# Reading a helical binder against a helix-turn-helix domain

Our target is an HTH cro/C1-type domain-containing protein from Oceanospirillaceae, a member of a fold family best known for binding DNA. The binder is a 79-residue minibinder. Everything below, structures and outcomes alike, is computed; none of it has been measured.

Target sequence: MLVLDSNAGVGLLIEELYLKPTGMSASEAAELCKLPEDEFNAILRGELPMNHKRALSLSRGFNTHISFFQNYIPKETNE

Starting design: SEEERGKRIAKLLRRHMKIIAKHMGVDPKEVEDPFEEFIKENSDEMRKVVSRKQLLKVIQAFINYIVMATLKVKAERAQ

Predicted complex (target, then binder):
């Protein structure tokens, strides 16, 4: 997969580290993260930028330190 | 067998380590010692994993552990 921007990078990360090894569906993962399924799928496809609210939802759902997902928040936004 | 299961999970976690280090800008070799420490300290739990939920817990714990180790390496590099 030749996807080099930060949006696509977080989707690859979620897919490779959480979904593939466990067999968890995107629907199950979205429910775990308490995100709308369409929003979660858009994150997986690299169609939505990472922001603090999304990073928090992912960190809580996957029980992973939020700094892991914050690395993908675009630096040009002063958030 | 439990031994084979533990080895398969350890192999999976080594792949996770490489992915995490790459995404965070650190050479995987710089976190090899923390990786081996985690495997040693958690080998019994890894051998007993038989469900998706148990596997997810191991993955979550490992990711958090390696993220912290990688951040330490990055902090040392910034000095």
């Amino acid at each position: 997969m030749l996807v080099l921007d930060s949006n696509a990078g977080v989707g690859l990360l979620i897919e490779e580290l959480y979904l593939k090894p466990t067999g968890m569906s995107a629907s199950e993962a979205a429910e775990l993260c308490k995100l709308p399924e369409d929003e979660f799928n858009a994150i997986l496809r690299g169609e939505l930028p990472m922001n603090h609210k999304r990073a928090l939802s992912l960190s809580r759902g996957f029980n992973t330190h939020i700094s892991f997902f914050q690395n993908y928040i675009p630096k040009e936004t002063n958030e | 067998s439990e031994e084979e299961r533990g080895k398969r999970i350890a192999k999976l976690l080594r792949r996770h380590m490489k992915i995490i280090a790459k995404h965070m800008g650190v050479d995987p070799k710089e976190v090899e010692d923390p990786f081996e420490e985690f495997i040693k300290e958690n080998s019994d739990e890894m051998r007993k994993v038989v469900s998706r939920k148990q596997l997810l817990k191991v993955i979550q714990a490992f990711i958090n552990y390696i993220v912290m180790a990688t951040l330490k390496v990055k902090a040392e590099r910034a000095q």

## The starting interface

The binder has three helices. Helices 1 and 3 face the target, while helix 2 makes no listed contact with it.

From helix 1, the binder's L12, H16, I19 and I20 gather around the target's L17 and P21. H16 also hydrogen-bonds to the backbone of the target's L17, and R15 forms a salt bridge with the target's E16. Near the end of the helix, H23 packs against the target's L13 and hydrogen-bonds to Y72.

From helix 3, the binder's R52 pairs with the target's E28, L55 and L56 rest on T22, and I59 covers Y18 and P21. Further along, Q60 and N64 hydrogen-bond to the backbone of the target's 62–65 stretch, while I63 and V67 pack against F68. The surface is thus mostly greasy, with a few polar anchor points.

Each round makes one or more replacements in the best design so far, which we call the reference.

## The end of helix 1 and the middle of helix 3

Round 1 is K11E + H23S + I63V. For this variant, binding to the target is predicted to improve, and it becomes the new reference. K11 touches nothing on the target, and neither does E11. At position 23 the histidine's contacts with the target's L13 and Y72 disappear, and the backbone of S23 hydrogen-bonds to N71 instead. At position 63, isoleucine packs on the target's L17, Y18 and F68; the shorter valine packs on T64 and F68. The binder's R15 also loses its salt bridge with E16. The gain belongs to the trio, and the contacts don't show which member earns it.

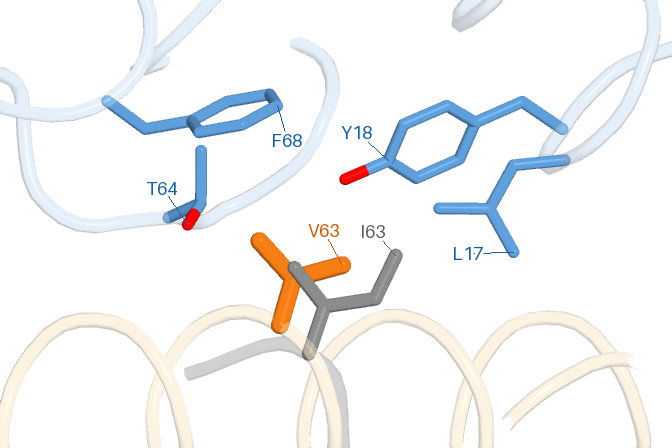
Close-up of I63V, with the old side chain in gray, the new one in orange and the target's L17, Y18, T64 and F68 in blue. These views use one predicted model apiece and draw its polar contacts as dashes; the discussion ignores those that don't recur across predictions.

Round 2 is M24K, near the end of helix 1. Here is the call: predicted binding is down, so the reference stays. The reference's M24 packs on the target's N71, and K24 does the same, so the contact itself doesn't explain the loss. A plausible inference is that lysine's charge is costlier to place against the target than methionine's greasy chain.

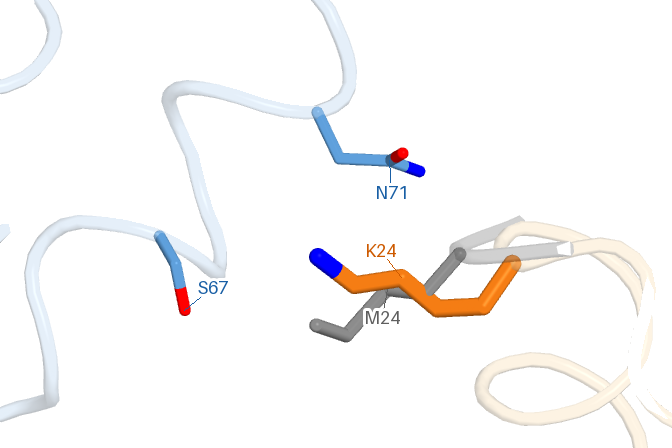
Close-up of M24K beside the target's S67 and N71.

## Position 52, beside T22 and E28

Round 3 is S23G + R52Y. When you put this pair into the binder, predicted affinity for the target falls, and the reference is kept. The backbone of residue 23 still hydrogen-bonds to the target's N71. Position 52, at the start of helix 3, changes more: arginine forms a salt bridge with the target's E28, hydrogen-bonds to the backbone of T22 and G23, and packs on T22, whereas tyrosine keeps only the packing. Losing the positive charge opposite E28 may well contribute, but the pair was tested together, so glycine's share is unknown.

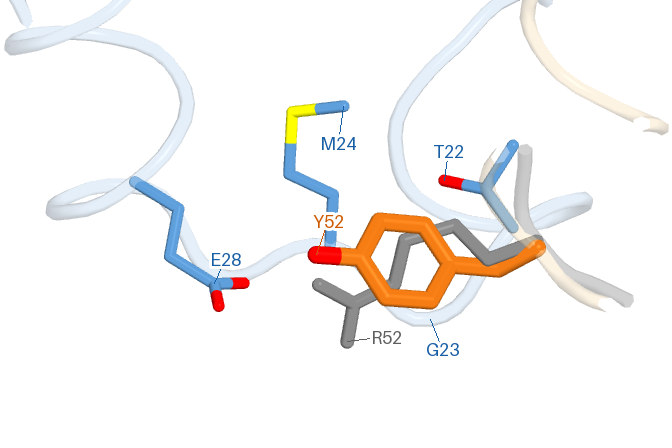
Close-up of R52Y beside the target's T22, G23, M24 and E28.

Round 4 is R52H, on its own. Grafting it onto the reference is predicted to loosen the grip on the target by a large margin, and the reference stands. As with tyrosine, H52 still packs on the target's T22 but loses both the salt bridge with E28 and the backbone hydrogen bonds. Histidine is shorter than arginine and mostly uncharged at neutral pH, which probably makes it a poor partner for E28.

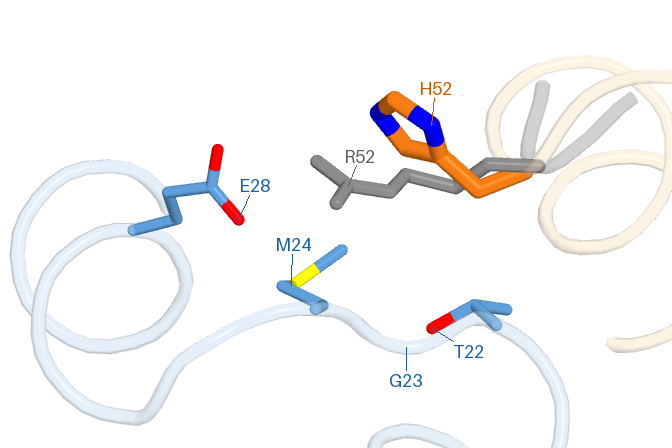
Close-up of R52H beside the target's T22, G23, M24 and E28.

## Position 60 and the face of helix 1

Round 5 is Q60M, in helix 3. Introducing it into the binder increases its computed affinity for the target, and the variant becomes the reference. Q60 hydrogen-bonds to the backbone of the target's F62 and packs on F62 and N63. M60 gives up the hydrogen bond and packs on Y18 and F62. The likely reason is that a greasy side chain suits these two aromatic residues better than a polar one.

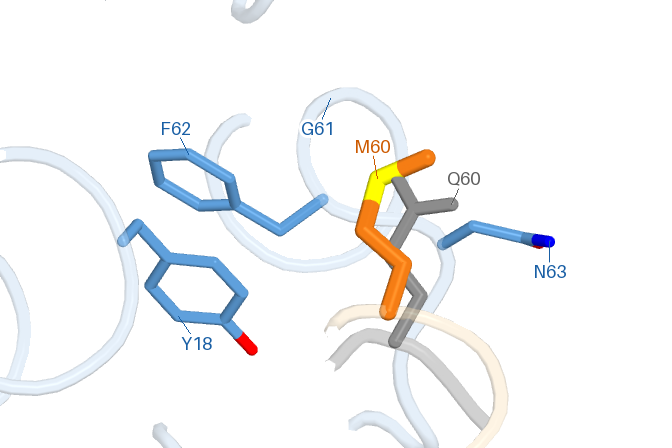
Close-up of Q60M beside the target's Y18, G61, F62 and N63.

Round 6 is K22M, in helix 1. Relative to the reference, it does not alter the modelled association with the target, and it is not carried forward. K22 has no steady contact, and M22 merely grazes the target's M1. Elsewhere, the binder's R52 loses its hydrogen bond to the backbone of G23. With so little contact at position 22 either way, a flat result is unsurprising.

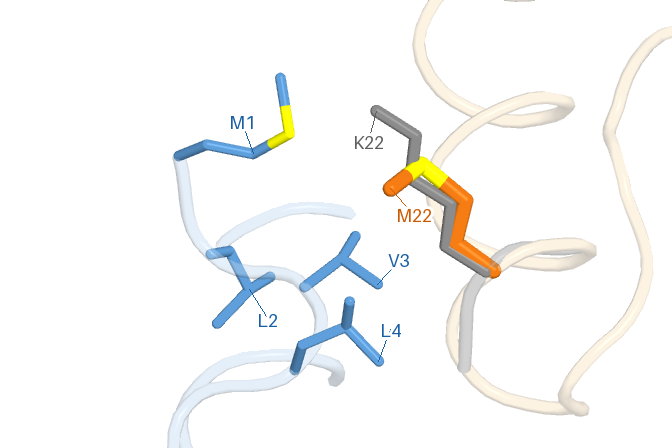
Close-up of K22M beside the target's M1, L2, V3 and L4.

Round 7 is H16Y, in the middle of helix 1. For this variant, binding to the target is predicted to deteriorate sharply, and the reference stays. H16 hydrogen-bonds to the backbone of the target's L17 and packs on L17. Y16 keeps both contacts and adds a hydrogen bond to the backbone of E16. Its neighbors fare less well: L12 loses P21, and I19 and I20 lose L17. Perhaps the bulkier tyrosine pushes this greasy row out of place.

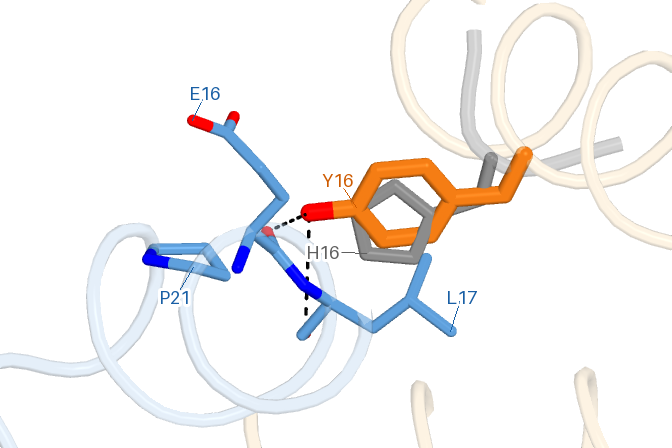
Close-up of H16Y beside the target's E16, L17 and P21.

Round 8 is I20R, one helical turn further on. Here is the call: predicted binding is far down, and the reference holds its place. I20 packs on the target's L17 and F68. The model cannot place R20 with confidence, so there are no new contacts to read. A long, charged side chain is probably a poor substitute for isoleucine between two greasy residues.

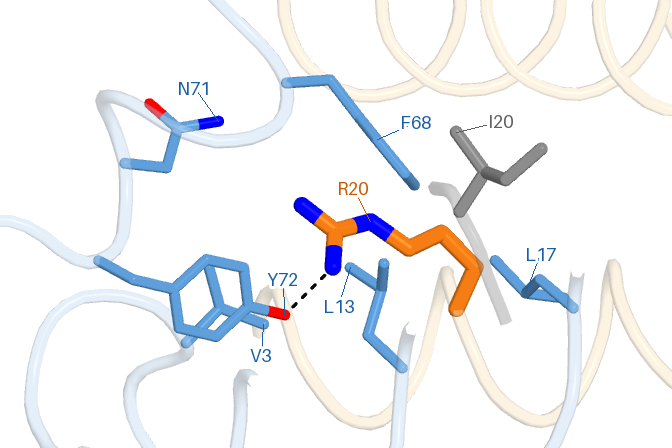
Close-up of I20R beside the target's V3, L13, L17, F68, N71 and Y72.

Round 9 is S23H + M60Q, which puts the starting residues back at both positions. When you put the pair into the binder, predicted affinity for the target falls steeply, so the reference remains. H23 gains a good deal on paper: packing on the target's L13, F68 and Y72, plus hydrogen bonds to Y72 and to the backbone of F68. Q60 hydrogen-bonds to the backbone of G61 but loses its packing on Y18. The contacts don't explain so large a drop. Glutamine probably shares the blame, given round 5, but histidine's part is unresolved.

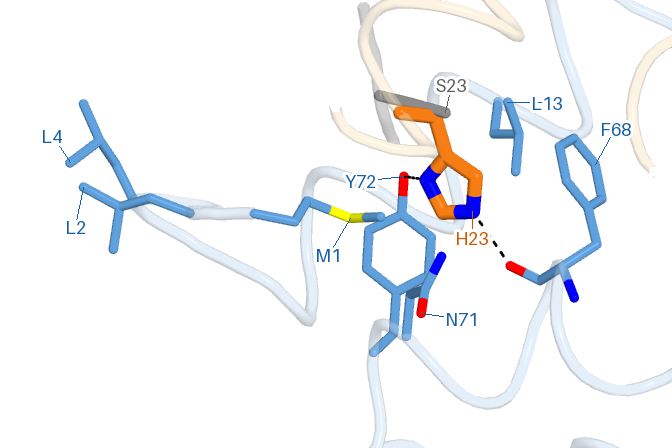
Close-up of S23H beside the target's M1, L2, L4, L13, F68, N71 and Y72.

## Position 24, facing F68

Round 10 is M24V + V50T. Grafting the pair onto the reference is predicted to improve its grip on the target, and the result becomes the new reference. M24 packs on the target's F68, and so does V24. Position 50 sits in the loop before helix 3 and touches nothing before or after. The binder's R52 gains a hydrogen bond to the backbone of T22, while S23 loses its backbone bond to N71. These shifts don't settle the cause, and the two replacements share the credit.

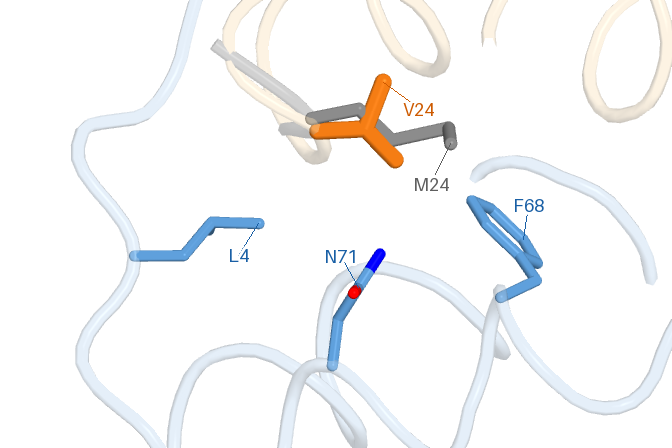
Close-up of M24V beside the target's L4, F68 and N71.

Round 11 is V24M + E45T + E76A. Introducing the trio into the binder decreases its computed affinity for the target, and the reference stays. V24 packs on the target's F68; M24 leaves it and only skims S67 and N71. Positions 45 and 76 have no steady contact in either version. Losing the greasy contact with F68 may matter, though this round can't isolate it.

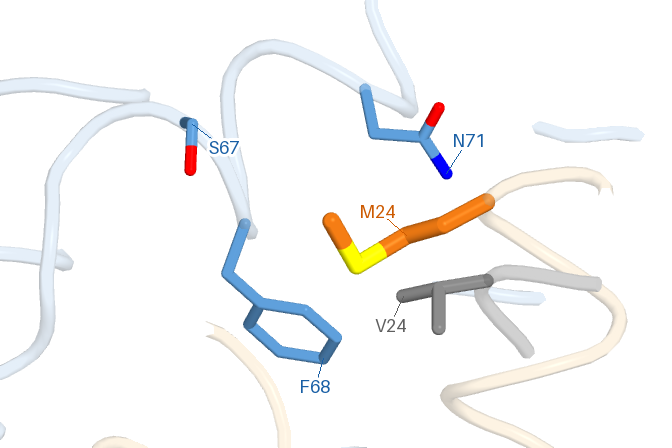
Close-up of V24M beside the target's S67, F68 and N71.

## Positions 23 and 59

Round 12 is S23N + I59T. Relative to the reference, the pair greatly weakens the predicted association with the target, and it is dropped. S23 lies only lightly against the target's L4, L13, F68 and Y72; N23 packs on L13 and Y72 and hydrogen-bonds to Y72. In helix 3, I59 packs on Y18 and P21, but T59 makes only faint contact with L17 and Y18. Threonine is smaller and more polar than isoleucine, so it probably fills this greasy spot poorly. Asparagine's effect can't be separated.

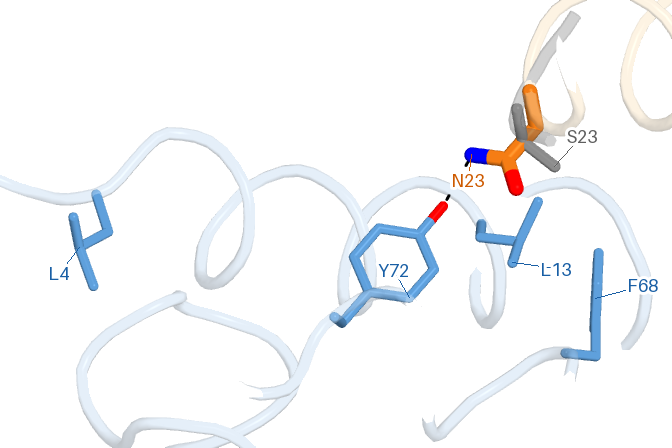
Close-up of S23N beside the target's L4, L13, F68 and Y72.

## Position 24 again, and the parts facing away

Round 13 is V24M + D27E + P34A. For this variant, binding to the target is predicted to persist unchanged, and the reference is kept. This time M24 still packs on the target's F68, as V24 does, which may be why nothing is lost. Positions 27, in the loop after helix 1, and 34, in helix 2, don't touch the target.

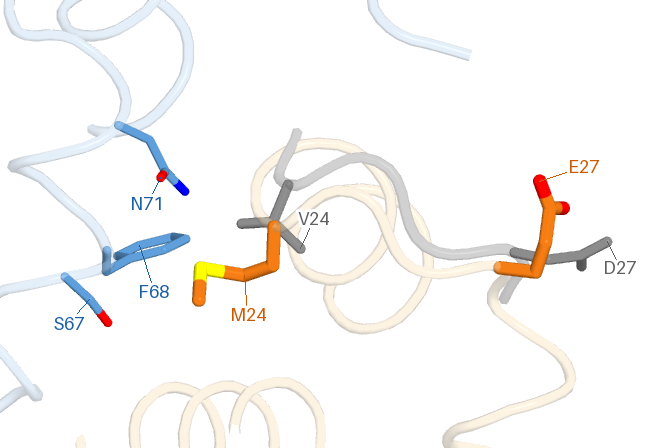
Close-up of V24M and D27E beside the target's S67, F68 and N71.

Round 14 is D27E + D33G. Here is the call: predicted binding is flat, and the reference stays. Neither position has a steady contact with the target, before or after, which probably accounts for the result. The binder's R52 does lose its hydrogen bond to the backbone of T22, at no predicted cost.

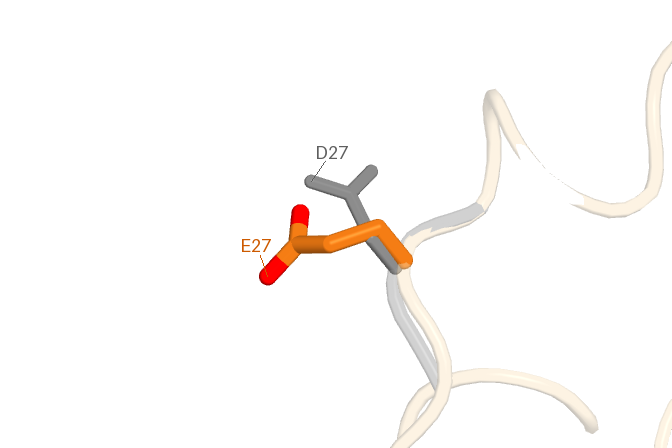
Close-up of D27E, with no target residue close enough to be drawn.

Round 15 is I20V + E36L. When you put the pair into the binder, predicted affinity for the target holds, and the reference is unchanged. V20 packs on the target's L17 and F68 just as I20 does, presumably because valine is also greasy and only slightly smaller. Position 36, in helix 2, touches nothing on the target.

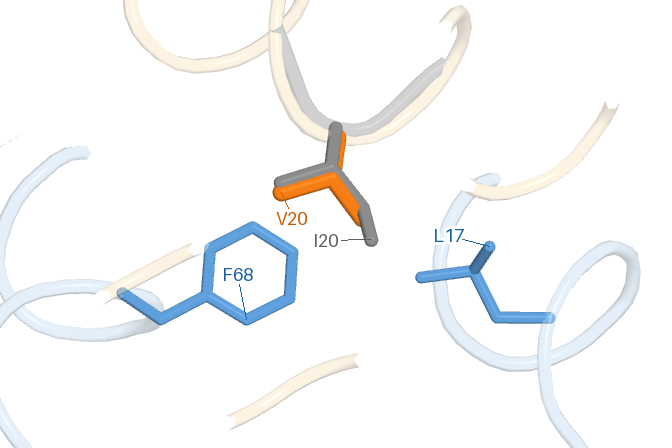
Close-up of I20V beside the target's L17 and F68.

Round 16 is V24M, now alone. Grafting it onto the reference is predicted to loosen its grip on the target, so valine stays. M24 only brushes the target's S67, F68 and N71, where V24 packs firmly on F68. The binder's I19 and I20 also lose L17. Methionine's longer, more flexible chain may settle less well here.

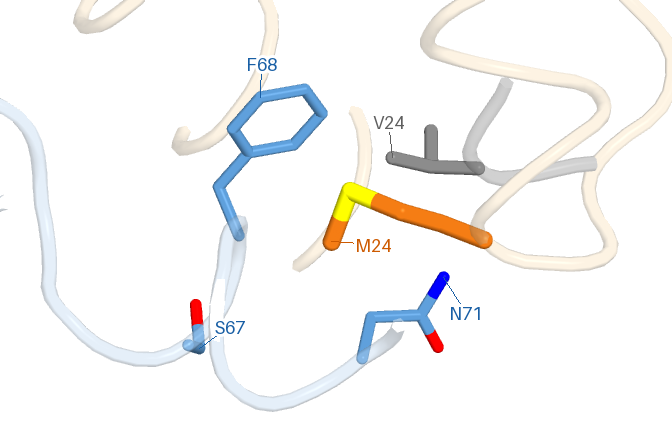
Close-up of V24M beside the target's S67, F68 and N71.

## The greasy core across both helices

Round 17 is L12F + I59W. Introducing the pair into the binder greatly decreases its computed affinity for the target, and the reference stands. L12 packs on the target's P21, and I59 on Y18 and P21. Neither new side chain is placed with confidence. Large aromatic rings may simply be too big for these spots, but the round doesn't say which one does more harm.

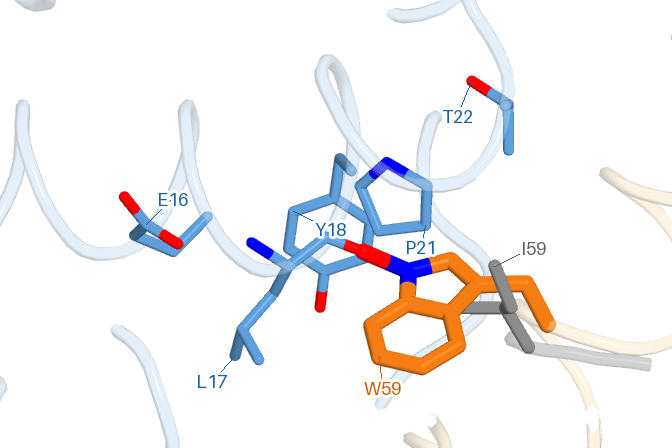
Close-up of I59W beside the target's E16, L17, Y18, P21 and T22.

Round 18 is I20V, alone. Relative to the reference, it does not alter the predicted association with the target, and isoleucine stays. Both residues pack on the target's L17 and F68, so valine seems to be a fair stand-in.

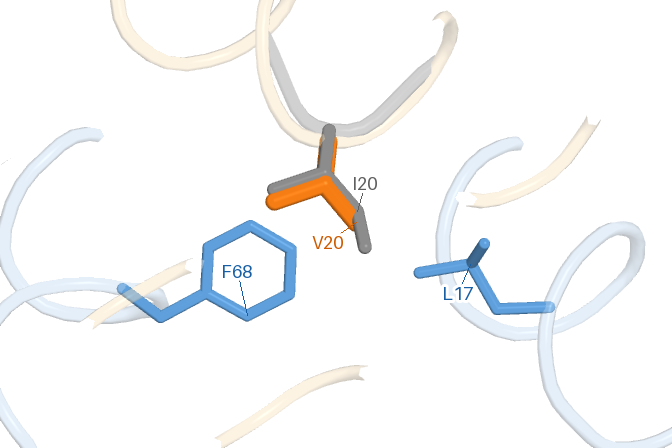
Close-up of I20V beside the target's L17 and F68.

Round 19 is I39V + R52K + L56F. For this variant, binding to the target is predicted to persist unchanged, and the reference is kept. Position 39 has no steady contact. K52 packs on the target's T22 but loses the salt bridge with E28 and the backbone hydrogen bond. F56 adds Y18, L32 and F62 to the T22 and M24 that L56 already touches. Gains at 56 may offset losses at 52, though lysine's retained positive charge could also help.

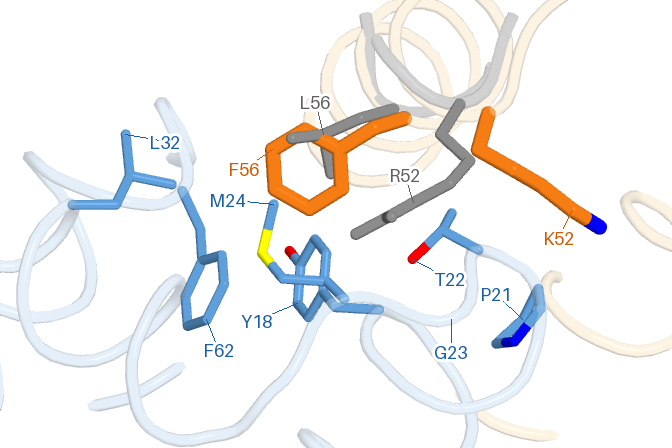
Close-up of L56F and R52K beside the target's Y18, P21, T22, G23, M24, L32 and F62.

## The final design

The overall best is the reference set in round 10. It carries K11E, H23S, M24V, V50T, Q60M and I63V, and its predicted binding is far better than the starting design's.

Final design: SEEERGKRIAELLRRHMKIIAKSVGVDPKEVEDPFEEFIKENSDEMRKVTSRKQLLKVIMAFVNYIVMATLKVKAERAQ

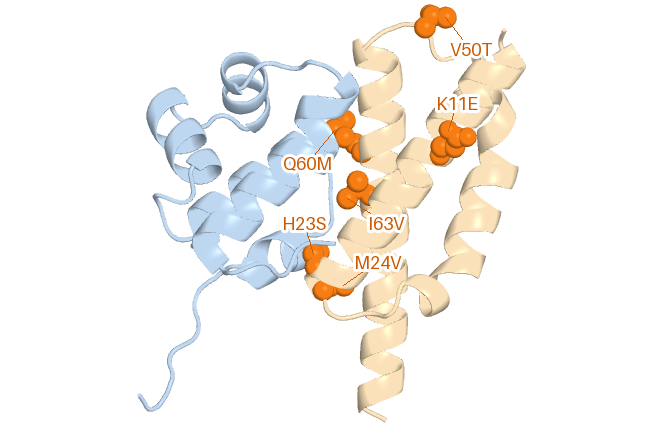
The whole final complex, with the target in pale blue, the binder in pale orange and the side chains that differ from the start as orange spheres.

## What this target wants from a binder

The predictions favor two helices that lay a greasy surface over the target's L17, Y18, P21, F62 and F68. On helix 1, position 20 wants a medium-sized greasy residue: isoleucine and valine do equally well, and arginine fails. Position 16 favors histidine over tyrosine. Position 24 favors valine; lysine did worse than methionine there, and methionine alone did worse than valine, though it passed once in company. At position 23, serine is the safest choice, since glycine, histidine and asparagine all sat in losing combinations, never alone.

On helix 3, position 52 favors arginine facing the target's E28. Histidine is a clear loss, tyrosine lost in a pair, and lysine was tolerated in a trio. Position 60 favors methionine over glutamine. Position 59 favors isoleucine, with threonine and tryptophan both suspect because each failed alongside another replacement. Leucine at 12 is in a similar position, as phenylalanine there failed together with that tryptophan. Valine at 63 came in with a winning trio. Leucine at 55, asparagine at 64 and valine at 67 make contacts but were never varied.

What the predictions warn against is charge in the greasy patch and oversized rings in helix 1. They also caution against counting contacts: several replacements gained hydrogen bonds and still lost ground.